# Minibinder design against an ArpU family regulator

The target is the ArpU family phage packaging/lysis transcriptional regulator from Weissella ceti.

Target sequence: MQSNKTAENAKRFLSNDFQRHRQKARLSTVLPGAVTWDSQPGGSTYGNSQENKLVNYTYSKTLTEAVCATLDVLSDKDTSRHKAILKMCFMDELDDIIVIQRLNMSDRSFYYNKRTALLEFAELFQEIIDFSA

Starting binder: DEEEEEDEEEEREDLKELFKLIGQFFRTRLRLYRRRRDGDDEDDEEEEEELEEELEEIIEEMNEVFSRRGMPRVGPSPSSLRRVWNRVRRL

Backbone model:
């Protein structure tokens, strides 16, 4: 008996925390342009030590890679489309109506399969984050 | 001074190594999951065994780092991986 709470928690994570960490990981991988600037970081809100910055980047990169790996192993059967749904919604950040149109699914089928895709993601990703409570 | 800087650099490298190992462990377990779900021929049993051996090696590598840091060893269970993840994040 999976709960709507688990799917909601996974959706919130993929919409919010994952996107934040994706951006942190992406900024650290822009090597040539980012390395050429010597000016101080903007604003006084950047009071963290260099150690905190390095740990945050490493955490964000590892988390992002773990999410992507999980999305890549989701069921890819033509009828359920779990992998396609979650990648379009949370990697491409497309609105549900656009995803529905591209996958040629009914609204009912799409929302049913989005929920079960989120539950599959939560089951696989539970070793990192437990969404069940 | 130089000794403190070397200790801090060593800790940062251990943290990076631990996050890398956690990522490798998780991705290897996903490969094993995929094999068990999709596979049905004789070659899958040999690959599953190789993946299980790889998981054990990664746990041993994590525990070597934990030993250097004076931290308790961990096992290969899902709750153990979450404890490792949270422990490393706190360092």

All structures and binding outcomes described here come from a structure prediction model, not from measurement.

## The surface around target Val55 and Tyr59

The first design changes the binder's Phe19 to Val, Tyr33 to Ile and Leu81 to Asn. By the model, it is far less likely to bind. In the starting binder, Phe19 of helix 1 rests on the target's Thr58 and Tyr59, Tyr33 on its Leu124, and Leu81 of helix 3 on its Glu127. The variant cannot be placed reliably, so we can only infer that losing aromatic bulk removes needed packing. The starting binder remains the incumbent, the best design so far.

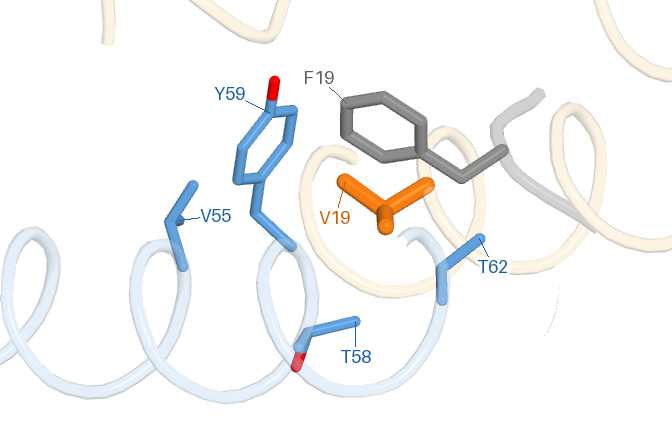
Binder Phe19 to Val near target Thr58 and Tyr59, with the old side chain gray, the new one orange and target residues blue. In every panel, a dashed line is a polar contact in that particular model; the text counts only contacts that most of the models share.

Changing Leu15 to Asp, Arg29 to Lys, Arg82 to Ser and Trp85 to Arg is predicted to be deleterious. Lys29 keeps the salt bridge to the target's Glu127, but Asp15 leaves target Val55. Ser82 gives up the arginine's hold on the target loop from Gln126 to Asp130. Arg85 hydrogen-bonds to that loop's backbone, yet no longer covers target Tyr59, Thr62 and Leu63 as the indole did. The new bonds apparently cannot repay these losses, and the changes are dropped.

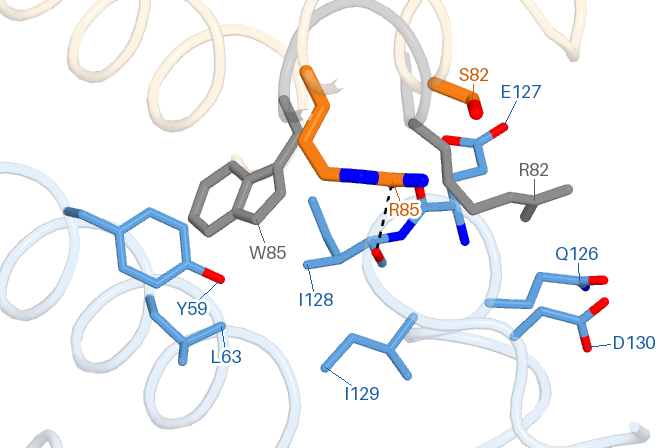
Binder Trp85 to Arg and Arg82 to Ser, with target Tyr59, Leu63 and Gln126 to Asp130.

With Lys16 to Ile, Arg27 to Lys and Leu81 to Ile, the binder is predicted to bind more tightly. Lys16 reached only the target's Leu54, whereas Ile16 also meets Val55 and Thr58, a patch well suited to a branched hydrocarbon. Lys27 preserves the salt bridge to target Glu65, and Ile81 only grazes Glu127. Better packing at 16 is a plausible cause, though it is not isolated. All three changes enter the new incumbent.

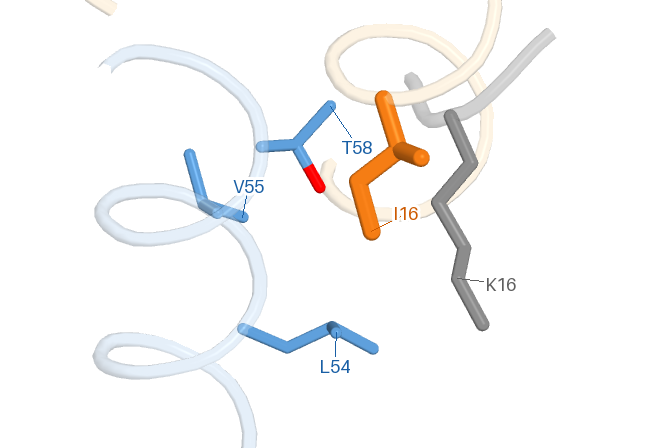
Binder Lys16 to Ile beside target Leu54, Val55 and Thr58.

## The acidic sites at target Glu51 and Glu127

Next come Arg12 to His, Gly23 to His and Arg82 to Gln, which together are predicted to be harmful. His12 hydrogen-bonds to the target's Asn52 but forfeits the salt bridge to Glu51. His23 reaches target Glu65, while binder Lys27 loses its salt bridge there. Gln82 still bonds to the backbone of target Gln126, but no longer extends along Ile128 to Asp130. Losing positive charge against an acidic surface may explain the result. The incumbent stays.

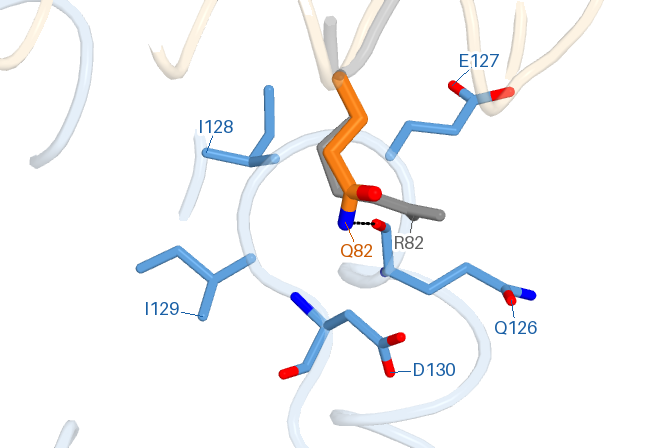
Binder Arg82 to Gln against target Gln126 to Asp130.

A design carrying Lys20 to Arg, Ile22 to Ser, Pro78 to Val and Arg82 to Glu is predicted to bind more weakly. Arg20 loosens from the target's Thr58 and Ser22 loses a faint contact with Ile128, while Val78 meets Glu127 as the proline did. Glu82 retains almost nothing of the arginine's loop contacts, probably because it is shorter and shares the charge of target Glu127 and Asp130. None of these changes is kept.

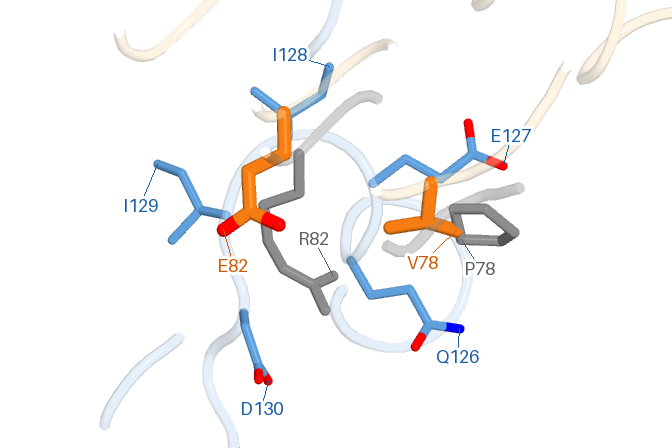
Binder Arg82 to Glu and Pro78 to Val beside target Gln126 to Asp130.

Glu9 to Gly, Arg12 to Phe, Lys27 to Glu and Tyr33 to Phe make the binder less likely to bind, by the model. Gly9 removes a negative charge near the target's Glu51, and Phe33 keeps the contact with Leu124. Phe12 adds packing with target Leu54 but cannot pair with Glu51 or bond to Asn48. Glu27 turns attraction to target Glu65 into repulsion. The lost salt bridges seem to outweigh any gain, and the incumbent stands.

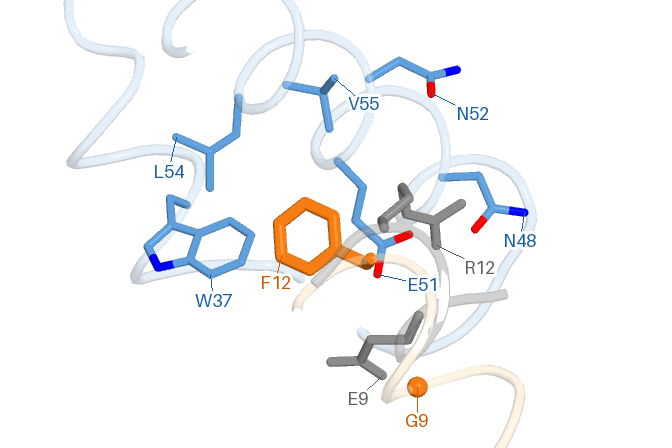
Binder Arg12 to Phe and Glu9 to Gly near target Asn48, Glu51, Leu54 and Val55.

## The middle of binder helix 1

The combination of Phe19 to Ala, Phe25 to Asn and Leu30 to Ile is predicted to be strongly deleterious. Ala19 hardly reaches the target's Thr58 and loses Tyr59. Position 25 only brushes target Glu127, before and after. Leu30 sat against target Ala69, Thr70 and Val73, but Ile30, which branches nearer the backbone, keeps only Val73. Thinner packing at two sites probably underlies the large drop, and the design is set aside.

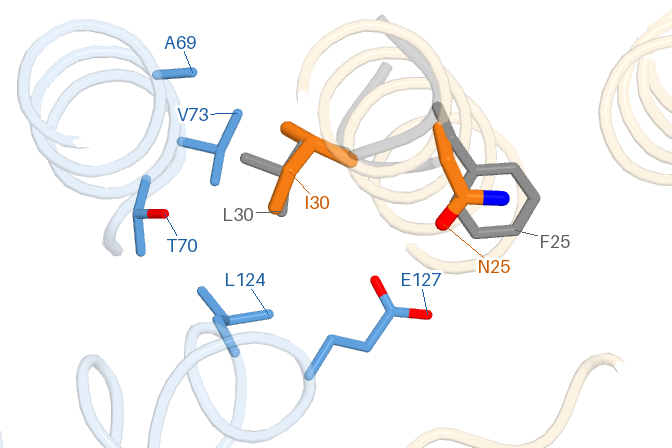
Binder Leu30 to Ile and Phe25 to Asn, with target Ala69, Thr70, Val73 and Glu127.

Another design brings Phe19 to Lys, Lys27 to Asn, Leu30 to Tyr and Pro78 to Lys. It is predicted to bind far more weakly, and no dependable arrangement emerges. Judging from the incumbent, Lys19 would put a charge where a ring meets the target's Tyr59, Asn27 could not form the Glu65 salt bridge, and Tyr30 might crowd Ala69 and Val73. Pro78's contact with target Glu127 is also at stake. The incumbent is retained.

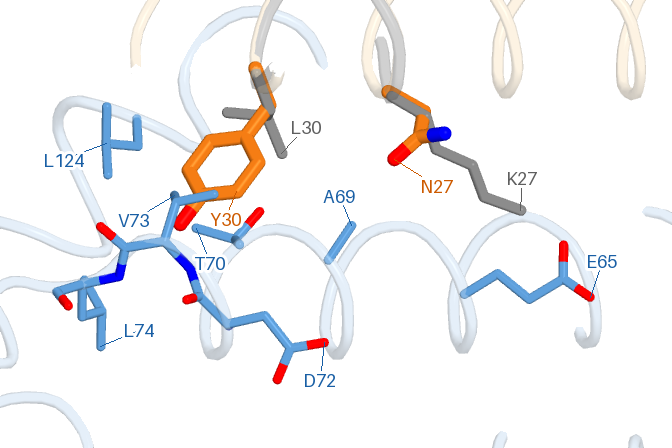
Binder Leu30 to Tyr and Lys27 to Asn, laid onto the earlier design's pose, near target Glu65, Ala69, Thr70 and Val73.

Taken together, Phe26 to His, Glu49 to Gln, Arg89 to Ala and Leu91 to Gln are predicted to be beneficial. His26 keeps the phenylalanine's packing with the target's Ala66, Phe125, Glu127 and Ile128, gives up Leu124, and adds hydrogen bonds to Thr70 and Glu127. An imidazole is flat like a phenyl ring, but can also satisfy polar neighbours. Ala89 still touches target Tyr59, without the arginine's hydrogen bond, and positions 49 and 91 lie off the interface. Binder Tyr33 also gains a hydrogen bond to target Glu120. His26 is the likeliest contributor, though untested alone. This design becomes the incumbent, with all four changes.

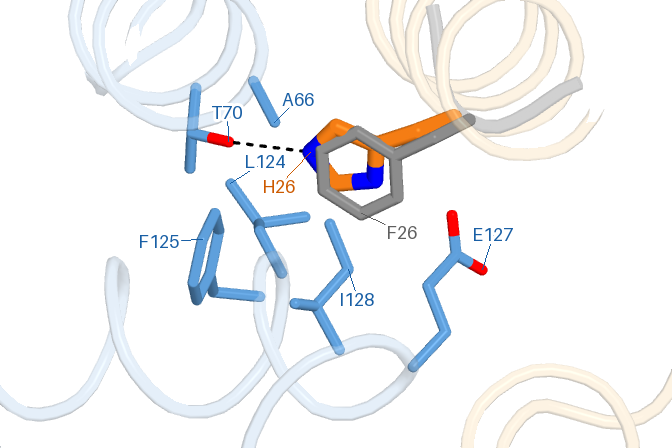
Binder Phe26 to His among target Ala66, Thr70, Phe125, Glu127 and Ile128.

## Contacts along target Thr58 to Val73

The set Lys20 to Leu, Arg34 to Leu and Asp41 to Glu is predicted to be neutral. Leu20 lies against the target's Thr58 just as the lysine did. Leu34 removes a positive charge near target Lys83 and touches Val73, which looks favorable but brings no evident gain. Position 41 sits in a binder loop with no lasting target contact. The incumbent is unchanged.

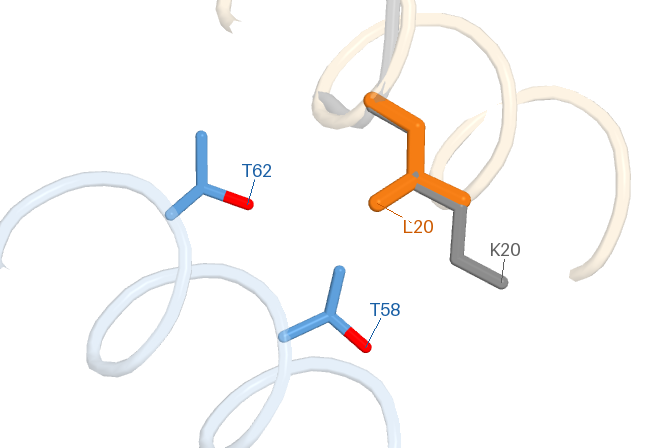
Binder Lys20 to Leu near target Thr58 and Thr62.

After Phe19 to Trp, Arg29 to His and Ile81 to His, the binder is much less likely to bind, by the model. The complex is too uncertain to read new contacts from. Trp19 may be too large for the site at the target's Thr58 and Tyr59, while the histidines replace a salt bridge and a packing contact with Glu127. Smaller, charged and larger replacements for Phe19 have now all accompanied large predicted losses, always alongside other changes. These changes are discarded.

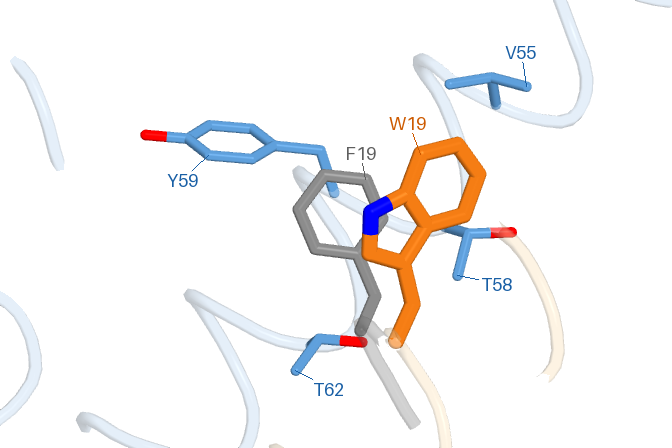
Binder Phe19 to Trp, laid onto the earlier design's pose, near target Val55, Thr58, Tyr59 and Thr62.

Changing Glu2 to Leu, Asp14 to Asn and Arg34 to Ala is predicted to be harmless, though no improvement. Positions 2 and 14 do not engage the target in either form. Ala34 removes the charge near target Lys83 and adds no contact, which suggests that this repulsion costs little. The incumbent carries on.

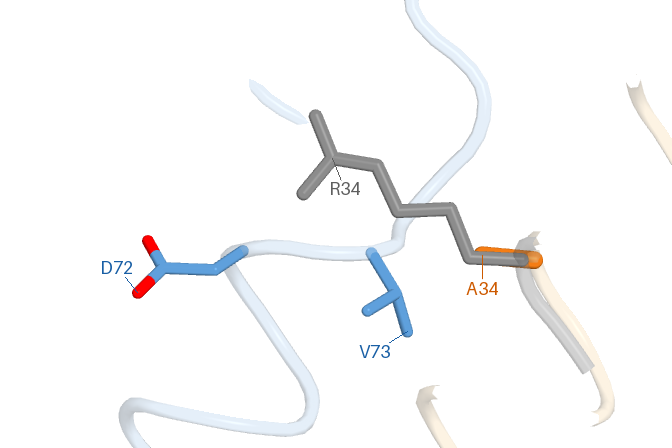
Binder Arg34 to Ala near target Asp72 and Val73.

Ile16 to Met, Phe25 to Tyr, Arg37 to Ile and Arg82 to Trp are jointly predicted to be very harmful. Met16 and Tyr25 keep their predecessors' contacts. Ile37, however, loses both the salt bridge to the target's Glu120 and the hydrogen bond to the Val73 backbone. Trp82 abandons the loop's hydrogen bonds for target Tyr59, Thr62 and Ile128. The binder shifts, and its Trp85 leaves Tyr59. The two arginines plausibly help hold the helices in position, and the incumbent keeps both.

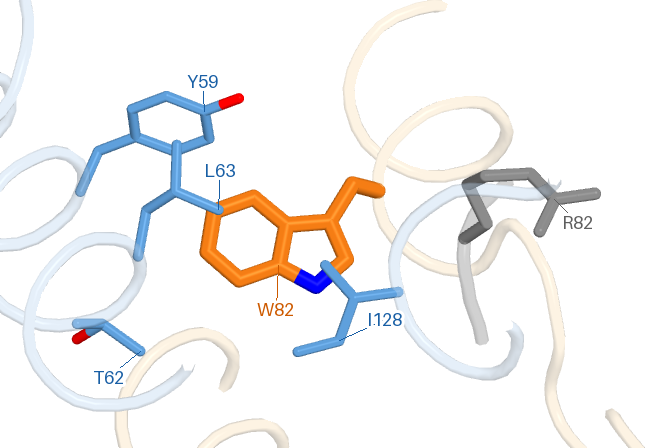
Binder Arg82 to Trp, with the old binder laid onto the new pose, near target Tyr59, Thr62, Leu63 and Ile128.

A binder with Arg12 to Asn, Phe25 to Met, Leu30 to Arg and Asn86 to Ser is predicted to bind more weakly. Asn12 adds a hydrogen bond to the target's Asn52, Met25 still meets Glu127, and Ser86 loses only a marginal touch on Ile128. Arg30 keeps the leucine's contacts, bonds to the backbone of target Leu124 and pairs with Glu127. The contacts do not explain the loss, although burying a charge at 30 or removing one near target Glu51 could contribute. The changes are not adopted.

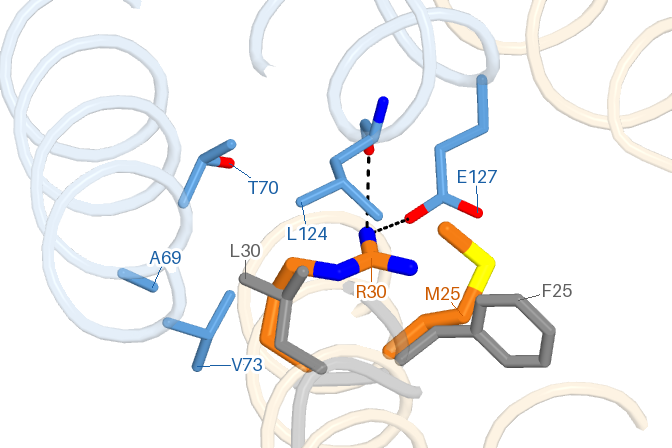
Binder Leu30 to Arg and Phe25 to Met, with target Ala69, Thr70, Val73, Leu124 and Glu127.

By the model, Lys27 to Arg, Arg35 to Val, Ile59 to Leu and Ile81 to Leu leave the binder less likely to bind. Arg27 only skims the target's Glu65, without the lysine's salt bridge, and Leu81 draws back from Glu127. Both restore starting residues, hinting that Lys27 and Ile81 have value. Binder positions 35 and 59 are off the interface, but could act through the fold. The incumbent holds.

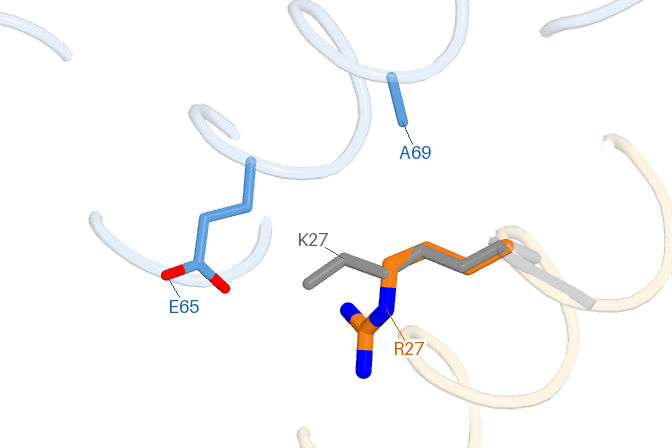
Binder Lys27 to Arg beside target Glu65 and Ala69.

Leu15 to Val, Arg34 to Leu and Asp41 to Glu are predicted to be neutral as a group. Val15 makes only a glancing contact with the target's Val55, and Glu41 makes none. Leu34 again reaches target Val73 without evident benefit, so the incumbent stays.

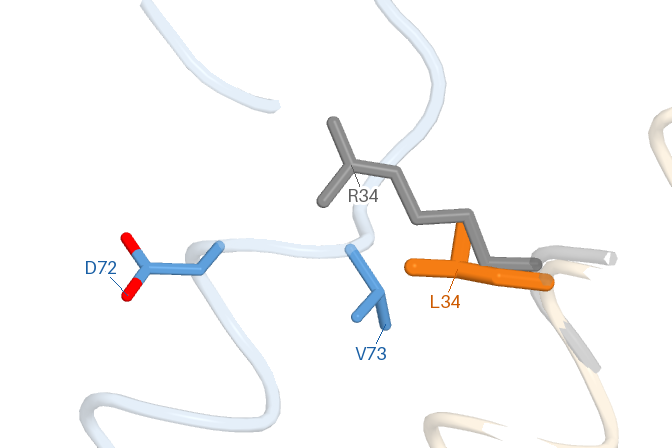
Binder Arg34 to Leu near target Asp72 and Val73.

## The whole interface

The best design is the one that introduced His26. It combines Ile16, His26, Lys27, Gln49, Ile81, Ala89 and Gln91, has a confidently modelled interface, and is predicted to bind far more tightly than the starting binder.

Final binder: DEEEEEDEEEEREDLIELFKLIGQFHKTRLRLYRRRRDGDDEDDEEEEQELEEELEEIIEEMNEVFSRRGMPRVGPSPSSIRRVWNRVARQ

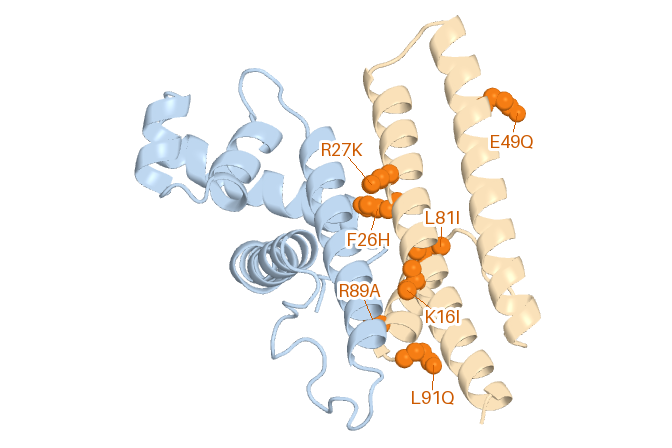
The final complex, with the target pale blue, the binder pale orange and side chains that differ from the start as orange spheres.

Because changes always came in groups, preferences at single positions are inferences. The predictions favor a well-fitted nonpolar core: binder Ile16 on target Leu54, Val55 and Thr58; Phe19 on Thr58 and Tyr59; Leu30 on Ala69, Thr70 and Val73; and Trp85 on Tyr59, Thr62 and Leu63. At binder position 26 they favor histidine, a ring that can also hydrogen-bond to target Thr70 and Glu127.

Around this core, they favor long basic side chains facing the target's acids: binder Arg12 near Glu51, Lys27 at Glu65, Arg29 at Glu127, Arg37 at Glu120, and Arg82 along the Gln126 to Asp130 loop. Binder positions 20 and 34 appear tolerant. The predictions argue against replacing Phe19, Leu30 or Arg82, placing acids at 27 or 82, and trading core packing for extra polar bonds.